Q: What surface of the target does this binder cover?

A: A patch made mostly of loops on a bacterial YbhB/YbcL family Raf kinase inhibitor-like protein, where prolines and phenylalanines lie among charged side chains. The 86-residue minibinder meets it with its second and third helices.

Q: Here is the target: MKLASSVLEENDFIPAKYTCDGADISPALSWDEPPPGTESFALIVDDPDAPRRTFVHWVLYDIPATVRQLSEQIATVKTLSNGGVQGKNDFGNLGYGGPCPPSGTHRYFFKLYALDKKLGLQPGATKNQLEAAMEGHILATAELVGRYQRQR

And here is the starting binder: DINLTEEEKKNLRIIEMLFRRQAPKVKYLLSVIKKYGTEDVIEDLGTLFYDFMSRLSEKVAKGQIKQAEQELSNFLDYASDFVLSN

A model of the two together, with the target as the first chain:
Amino acid sequence: MKLASSVLEENDFIPAKYTCDGADISPALSWDEPPPGTESFALIVDDPDAPRRTFVHWVLYDIPATVRQLSEQIATVKTLSNGGVQGKNDFGNLGYGGPCPPSGTHRYFFKLYALDKKLGLQPGATKNQLEAAMEGHILATAELVGRYQRQR
Amino acid sequence: DINLTEEEKKNLRIIEMLFRRQAPKVKYLLSVIKKYGTEDVIEDLGTLFYDFMSRLSEKVAKGQIKQAEQELSNFLDYASDFVLSN
């Protein structure tokens, strides 16, 4: 299982469009065939280069097993039209919040999880709550890393 | 640079105003920190604030004042919940 983006290459800079310096919208993502027995996907986007602790930019779960892509500009709502459910990022909002590193170049990890069940968590779950619910249910992982440095 | 432009000074005054409009939530957050905050939780909250302020400053600089106000309100609630949950 591989995670890709039409707008982002591995270890390359994230276009400003998808950051606080631009439109602050989610980038388009796509992935290939998951393992047999996949019942849902989860996505976590986070920044381990933030001072002291990892900063969480996107928490998404219960993406249906038939889904292979997310369009850009996923709405910051509780439940997506495809049935996926959004958690809370470290800005305190649902859905995607773009890179906005106060200083330096940070790495942003887009992590996709293929799961053997739907988790059934309520909207607004944190990364920690999602990770606890995924324990023992992960069939595969995929990762895409982008970098960003403020343009100002 | 230690010298702020007139635009930067204006933006700082707007940010100060937004925090003053959220004074009840700020007061609540401070009370929660005083009662429940540990050193590690307070330090972690400080790093969350540092990243959030970068985002808030950018929204104010773009003139997105209504959105900035809503996001500040959301973050202050999140910060209080962060302390209470840890």
């Amino acid at each position: 299982m591989k995670l890709a983006s039409s707008v982002l290459e591995e270890n390359d800079f994230i276009p400003a469009k998808y950051t606080c310096d631009g439109a602050d919208i989610s980038p388009a993502l796509s992935w290939d065939e998951p393992p047999p027995g996949t019942e849902s996907f989860a996505l976590i986007v986070d920044d381990p280069d933030a001072p002291r602790r990892t900063f969480v930019h996107w928490v998404l779960y219960d993406i249906p097993a038939t889904v292979r892509q997310l369009s850009e500009q996923i709405a910051t709502v509780k439940t997506l039209s495809n049935g996926g459910v959004q958690g809370k990022n470290d800005f305190g909002n649902l859905g995607y919040g773009g890179p906005c590193p106060p200083s330096g170049t940070h790495r942003y990890f887009f992590k996709l999880y293929a799961l053997d069940k739907k988790l059934g968590l309520q909207p607004g779950a944190t990364k920690n709550q999602l990770e606890a619910a995924m324990e023992g249910h992960i069939l595969a992982t995929a990762e895409l890393v982008g970098r960003y440095q403020r343009q100002r | 640079d230690i010298n702020l432009t007139e635009e930067e000074k204006k933006n700082l005054r707007i940010i100060e105003m937004l925090f003053r409009r959220q004074a009840p939530k700020v007061k609540y957050l401070l009370s929660v920190i005083k009662k429940y905050g540990t050193e590690d939780v307070i330090e972690d909250l400080g790093t969350l604030f540092y990243d959030f302020m970068s985002r808030l400053s950018e929204k104010v600089a773009k003139g997105q004042i209504k959105q900035a106000e809503q996001e500040l309100s959301n973050f202050l609630d999140y910060a209080s919940d962060f302390v209470l949950s840890n």

How are variants judged?

A: All structures and outcomes here are inferred from computer predictions rather than measured. Each variant makes one replacement in the running best, initially the starting binder, and is carried forward only if it does better. Target residues are always marked as such; the rest are the binder's.

Q: F75, on helix 3, rests against target F91. Is F75R better, worse or equivalent?

A: A far worse binder, by prediction. The variant cannot be placed reliably on the target, which suggests that a charged side chain is a poor substitute in this aromatic pairing.

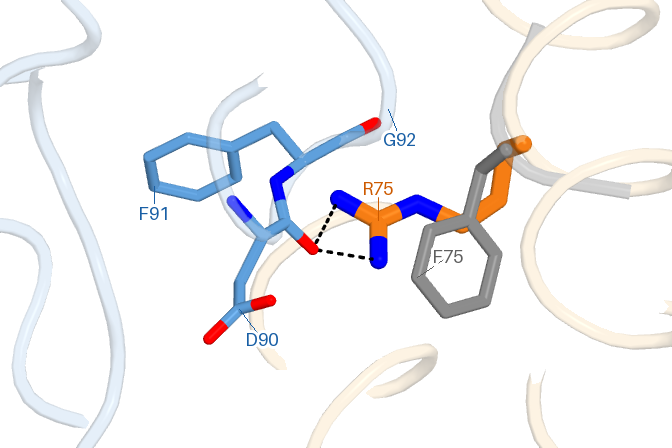
F75R beside target D90, F91 and G92, with the old side chain gray, the new one orange and target residues blue. The close-ups each come from a single predicted structure, whose polar contacts are dashed; some don't hold up in repeat predictions, and the text doesn't count them.

Q: R55, on helix 2, forms a salt bridge with target D24 and lies against target F91. Does R55K leave affinity intact?

A: No, predicted affinity drops. Lysine keeps both contacts, though T47 loses its packing against target R52. Arginine's broad, flat end may suit this site better.

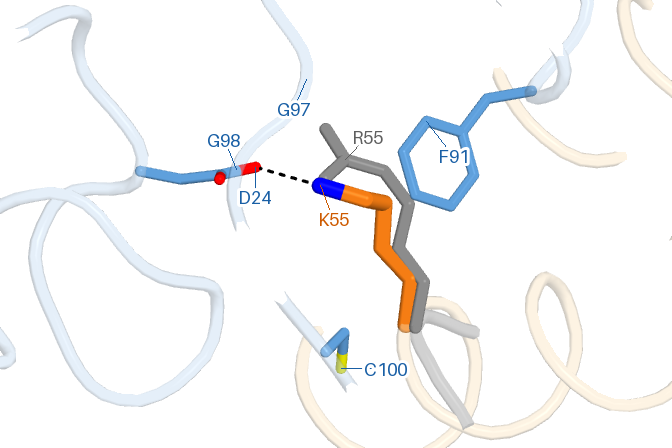
R55K with target D24 and F91.

Q: Y50, on helix 2, touches target P51 and P102. Does Y50F improve affinity?

A: No, computed affinity is about steady. Phenylalanine loses target P51 but stays against target P102, so the hydroxyl seems dispensable.

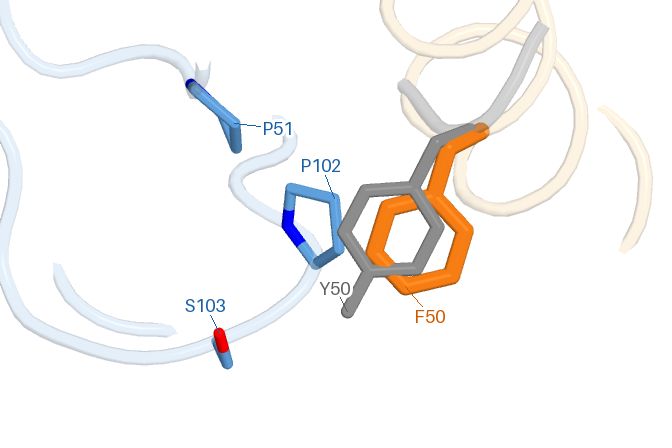
Y50F with target P51, P102 and S103.

Q: E71, on helix 3, only grazes target N93. Does the E71Q variant bind more tightly than the running best?

A: No, it is predicted to bind far less tightly, with no dependable arrangement on the target. The negative charge may matter, but so faint a contact does not explain the loss.

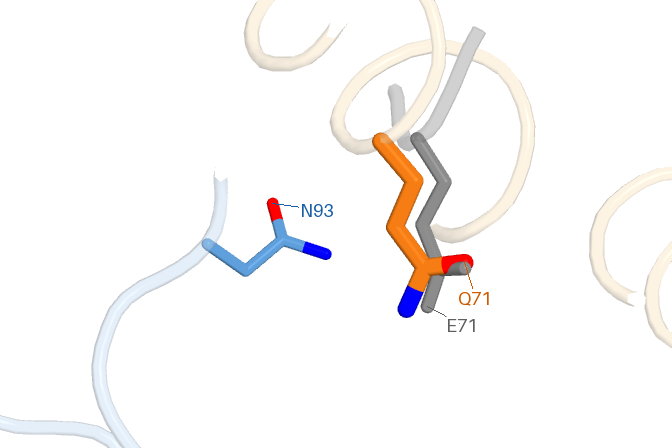
E71Q with target N93.

Q: K34, on helix 1, has no consistent contact with the target. Does K34E leave the target bound more firmly?

A: No, about as firmly in the prediction. Glutamate makes no lasting contact either, which is probably why reversing the charge matters little.

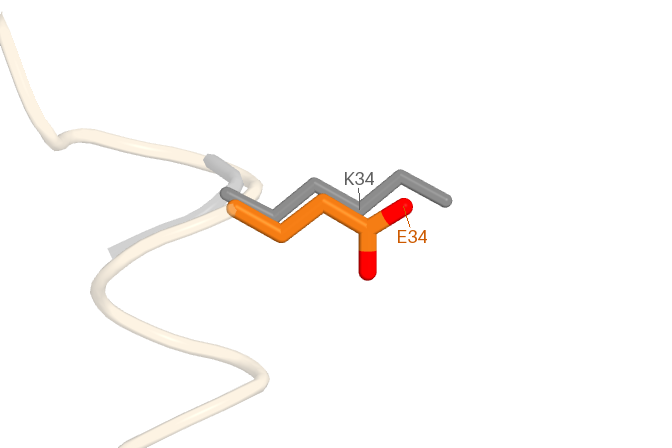
K34E, with no target residue near enough to show.

Q: S54, on helix 2, hydrogen-bonds to target R150 and the backbone of target C100, and touches target P102. Is S54A worth synthesizing for tighter binding?

A: Yes, likely worth it: predicted binding improves, and this becomes the running best. Alanine keeps only the contact with target P102, while F82 gains one with target R53. Serine's hydrogen bonds may not repay the cost of taking its hydroxyl out of water.

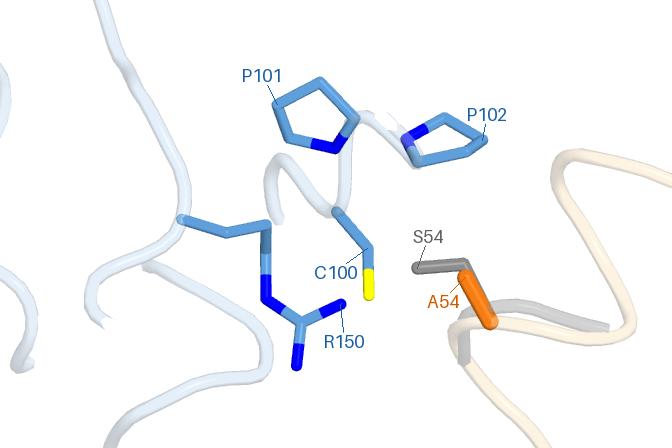
S54A with target C100, P102 and R150.

Q: L48, on helix 2, sits against target F55 and D90. How does L48I rate: better, worse or equivalent?

A: A worse binder, as modelled. Isoleucine keeps target D90 but trades target F55 for target R53, and Y78 loses touch with target K88. Branching nearer the backbone probably spoils the fit against the aromatic ring.

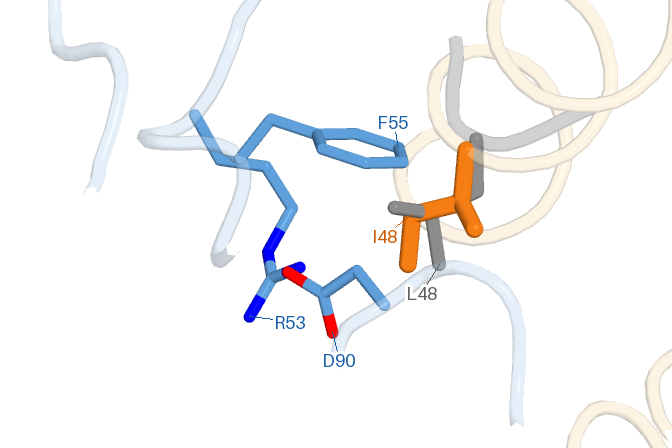
L48I with target R53, F55 and D90.

Q: D40, on helix 2, holds target R52 through a salt bridge and a backbone hydrogen bond. Does affinity survive D40E?

A: Yes, predicted affinity is essentially intact, although glutamate only brushes target R52. E43 and D44 also pair with that arginine and may be enough.

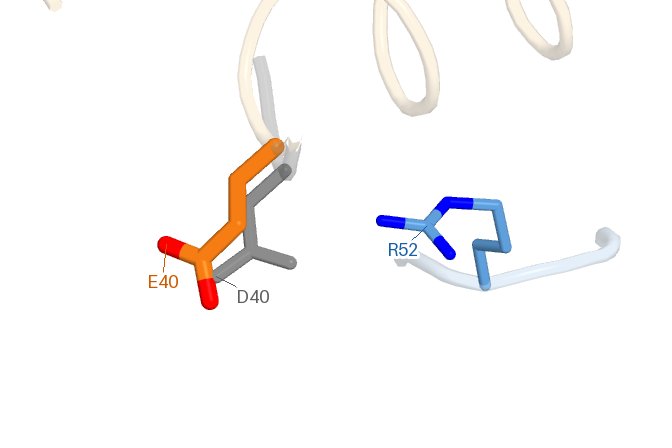
D40E with target R52.

Q: K62, on helix 2, hydrogen-bonds to the backbone of target C20 and G22. Can you tell me whether K62N improves affinity?

A: It does not; predicted affinity drops sharply. Asparagine merely skims target C20 and R152. It is probably too short to make those hydrogen bonds, and it also lacks the positive charge.

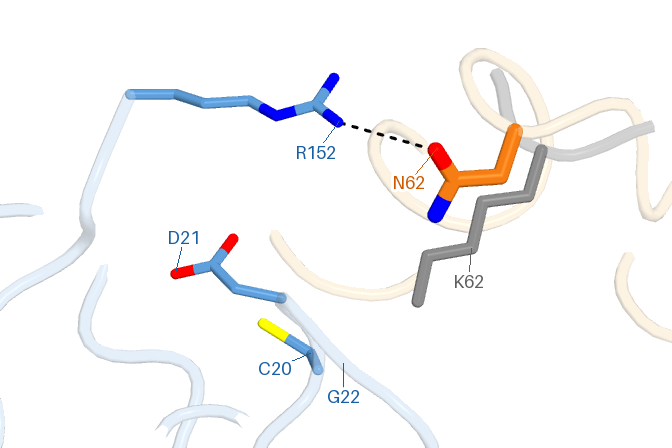
K62N with target C20, G22 and R152.

Q: E58, on helix 2, touches target C20 and forms salt bridges with target R150 and R152, but lies near the negative target D21. Does E58D bind more tightly than the running best?

A: No, far less tightly by prediction. Aspartate keeps the salt bridges and the like-charged neighbor but loses target C20, and D40 loses its backbone hydrogen bond to target R52. The shorter acid seems to retain the repulsion while giving up useful packing.

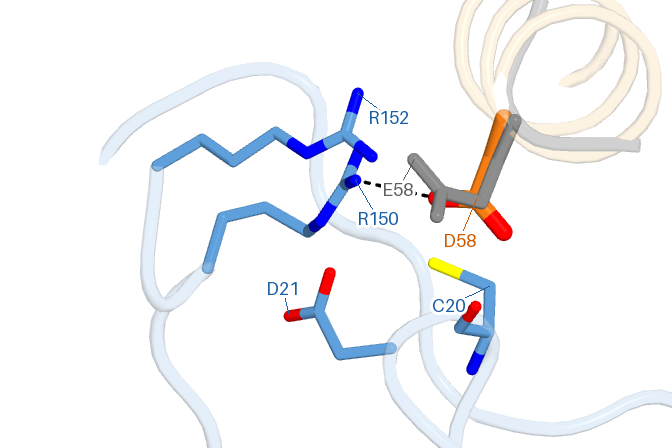
E58D with target C20, D21, R150 and R152.

Q: N74, on helix 3, hydrogen-bonds to target N93. Is the target held more firmly with N74Y?

A: No, the expected hold is much weaker, and no trustworthy model of the complex emerges. The bulky ring may break the hydrogen bond or crowd the target's loop.

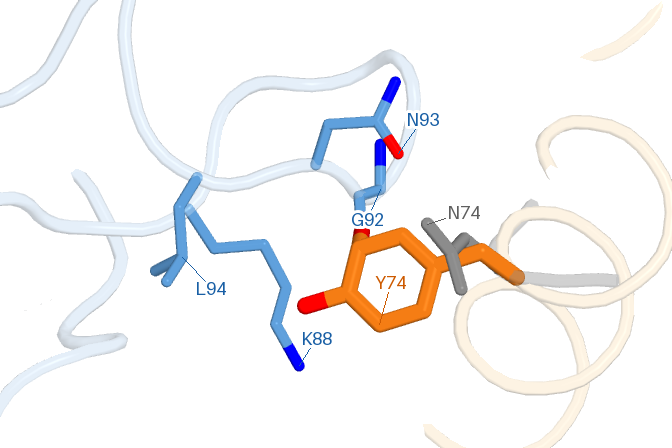
N74Y with target K88, G92 and N93.

Q: Back at E71, with its faint touch on target N93, is E71W worth making for tighter binding?

A: No, it is predicted to bind far worse, and its placement on the target is uncertain. Like glutamine, tryptophan removes the charge, so bulk need not be the cause.

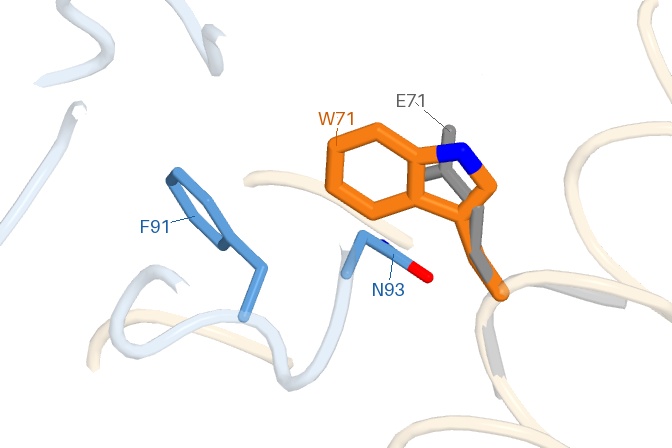
E71W with target F91 and N93.

Q: E58 still pairs with target R150 and R152, beside target C20 and D21. Is E58S better, worse or equivalent?

A: A better binder in the prediction, so E58S joins S54A in the running best. Serine gives up the salt bridges and hydrogen-bonds to the backbone of target C20. Unlike aspartate, it keeps hold of that residue and removes the charge near target D21, which probably outweighs the loss.

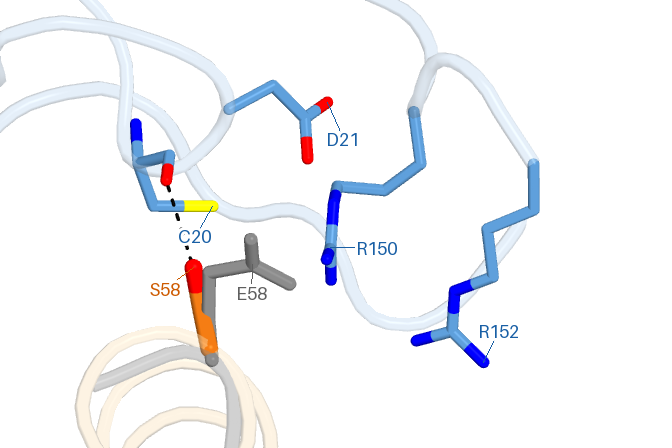
E58S with target C20, D21, R150 and R152.

Q: A54 rests on target P102. Does A54D leave affinity intact?

A: No, computed affinity falls steeply. Aspartate forms salt bridges with target R150 and R152, but both it and D51 lose contact with target P102. Since alanine also beats serine, this spot appears to favor a small nonpolar group.

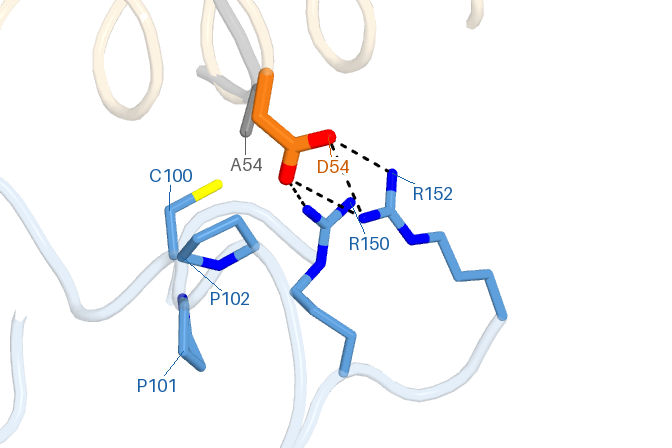
A54D with target P102, R150 and R152.

Q: R55 pairs with target D24 and leans on target F91. Does R55Y improve affinity?

A: No, predicted affinity drops. Tyrosine touches target C20, D24, F91 and C100 and hydrogen-bonds to target D24, while E71 gains a hydrogen bond to target N93. The salt bridge is gone, however. With lysine also falling short, the site may need both charge and a flat shape.

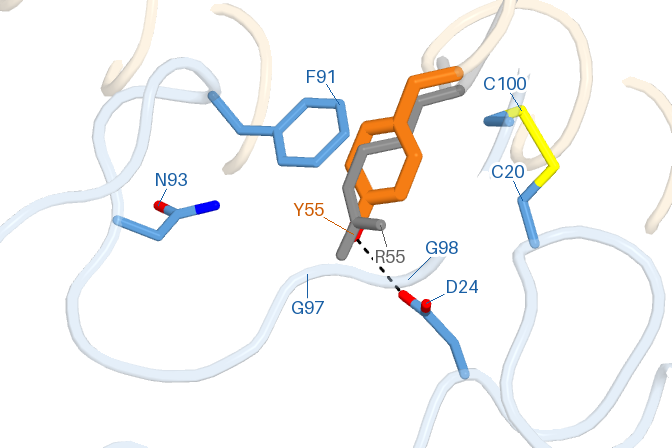
R55Y with target C20, D24, F91 and C100.

Q: D51, on helix 2, lies against target F55 and P102. Does the D51F variant bind more tightly than the running best?

A: Yes, more tightly as modelled, and D51F is carried forward. The ring nestles among target A50, P51, F55, P102 and H106. T47 and L48 gain contact with target R53, T47 leaves target R52, and Y50 hydrogen-bonds to target S103. This largely nonpolar patch likely suits an aromatic ring better than an acid.

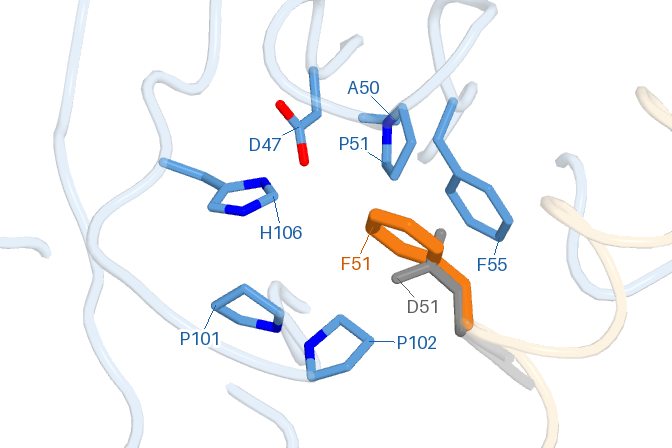
D51F with target A50, P51, F55, P102 and H106.

Q: K62 reaches the backbone of target C20 and G22. Does K62R leave the target bound more firmly?

A: No, about as firmly by prediction, so lysine stays. Arginine hydrogen-bonds to the backbone of target D21 and touches target G22, while Y50 loses its bond to target S103. Either long, positive side chain seems able to engage this loop.

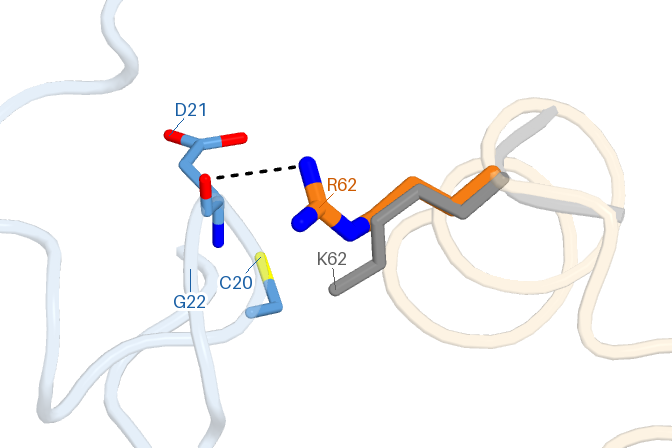
K62R with target C20, D21 and G22.

Q: S58 touches target C20 and hydrogen-bonds to its backbone. Is S58V worth synthesizing for tighter binding?

A: Probably not; predicted binding looks unchanged, and serine stays. Valine touches target C20 without the hydrogen bond, and Y50's bond to target S103 disappears. This suggests that serine's advantage over glutamate owes more to being small and neutral than to hydrogen bonding.

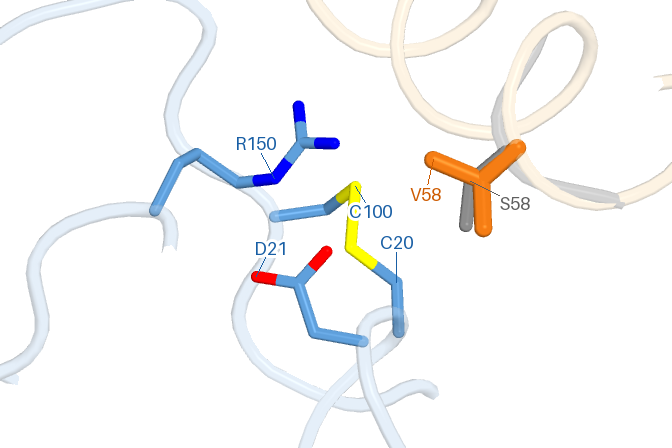
S58V with target C20, D21, C100 and R150.

Q: E71 now rests against target N93. Is E71M better, worse or equivalent?

A: A far worse binder, as computed. Methionine only grazes target N93, although R55 gains contact with target G97 and a hydrogen bond to the backbone of target G98. Every replacement tried here removes the charge and fares badly, but the contacts do not reveal why.

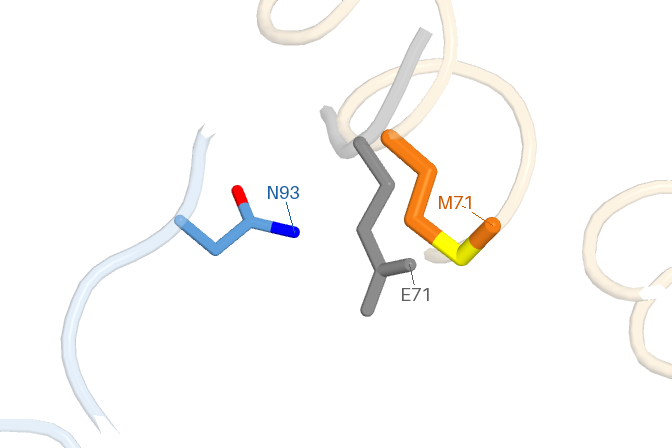
E71M with target N93.

Q: Which design is best overall?

A: The one carrying D51F, S54A and E58S, predicted to bind far better than the starting binder, with a confidently modelled interface.

Its sequence is: DINLTEEEKKNLRIIEMLFRRQAPKVKYLLSVIKKYGTEDVIEDLGTLFYFFMARLSSKVAKGQIKQAEQELSNFLDYASDFVLSN

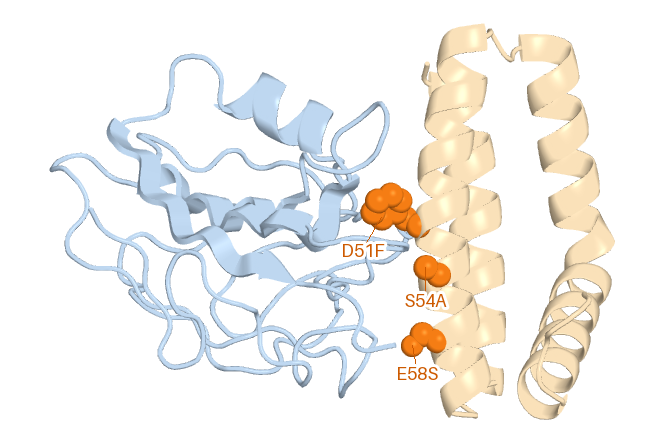
The final complex, with the target pale blue, the binder pale orange and the D51F, S54A and E58S side chains as orange spheres.

Q: What does this target want from a binder?

A: On helix 2, the predictions favor nonpolar packing around target F55 and P102: leucine at 48, aromatic rings at 50 and 51, and alanine at 54. Along the target's loop from C20 to D24, they favor arginine at 55, a small neutral residue at 58 and a long positive one at 62. E43 and D44 pair with target R52, and K59 with target D24, though no variant tests them.

On helix 3, they favor keeping F75 against target F91, and N74 and E71 by target N93, however modest E71's contact looks. They disfavor acids at 51, 54 and 58, even where salt bridges form, as well as isoleucine at 48, a short neutral side chain at 62 and loss of the charge at 71.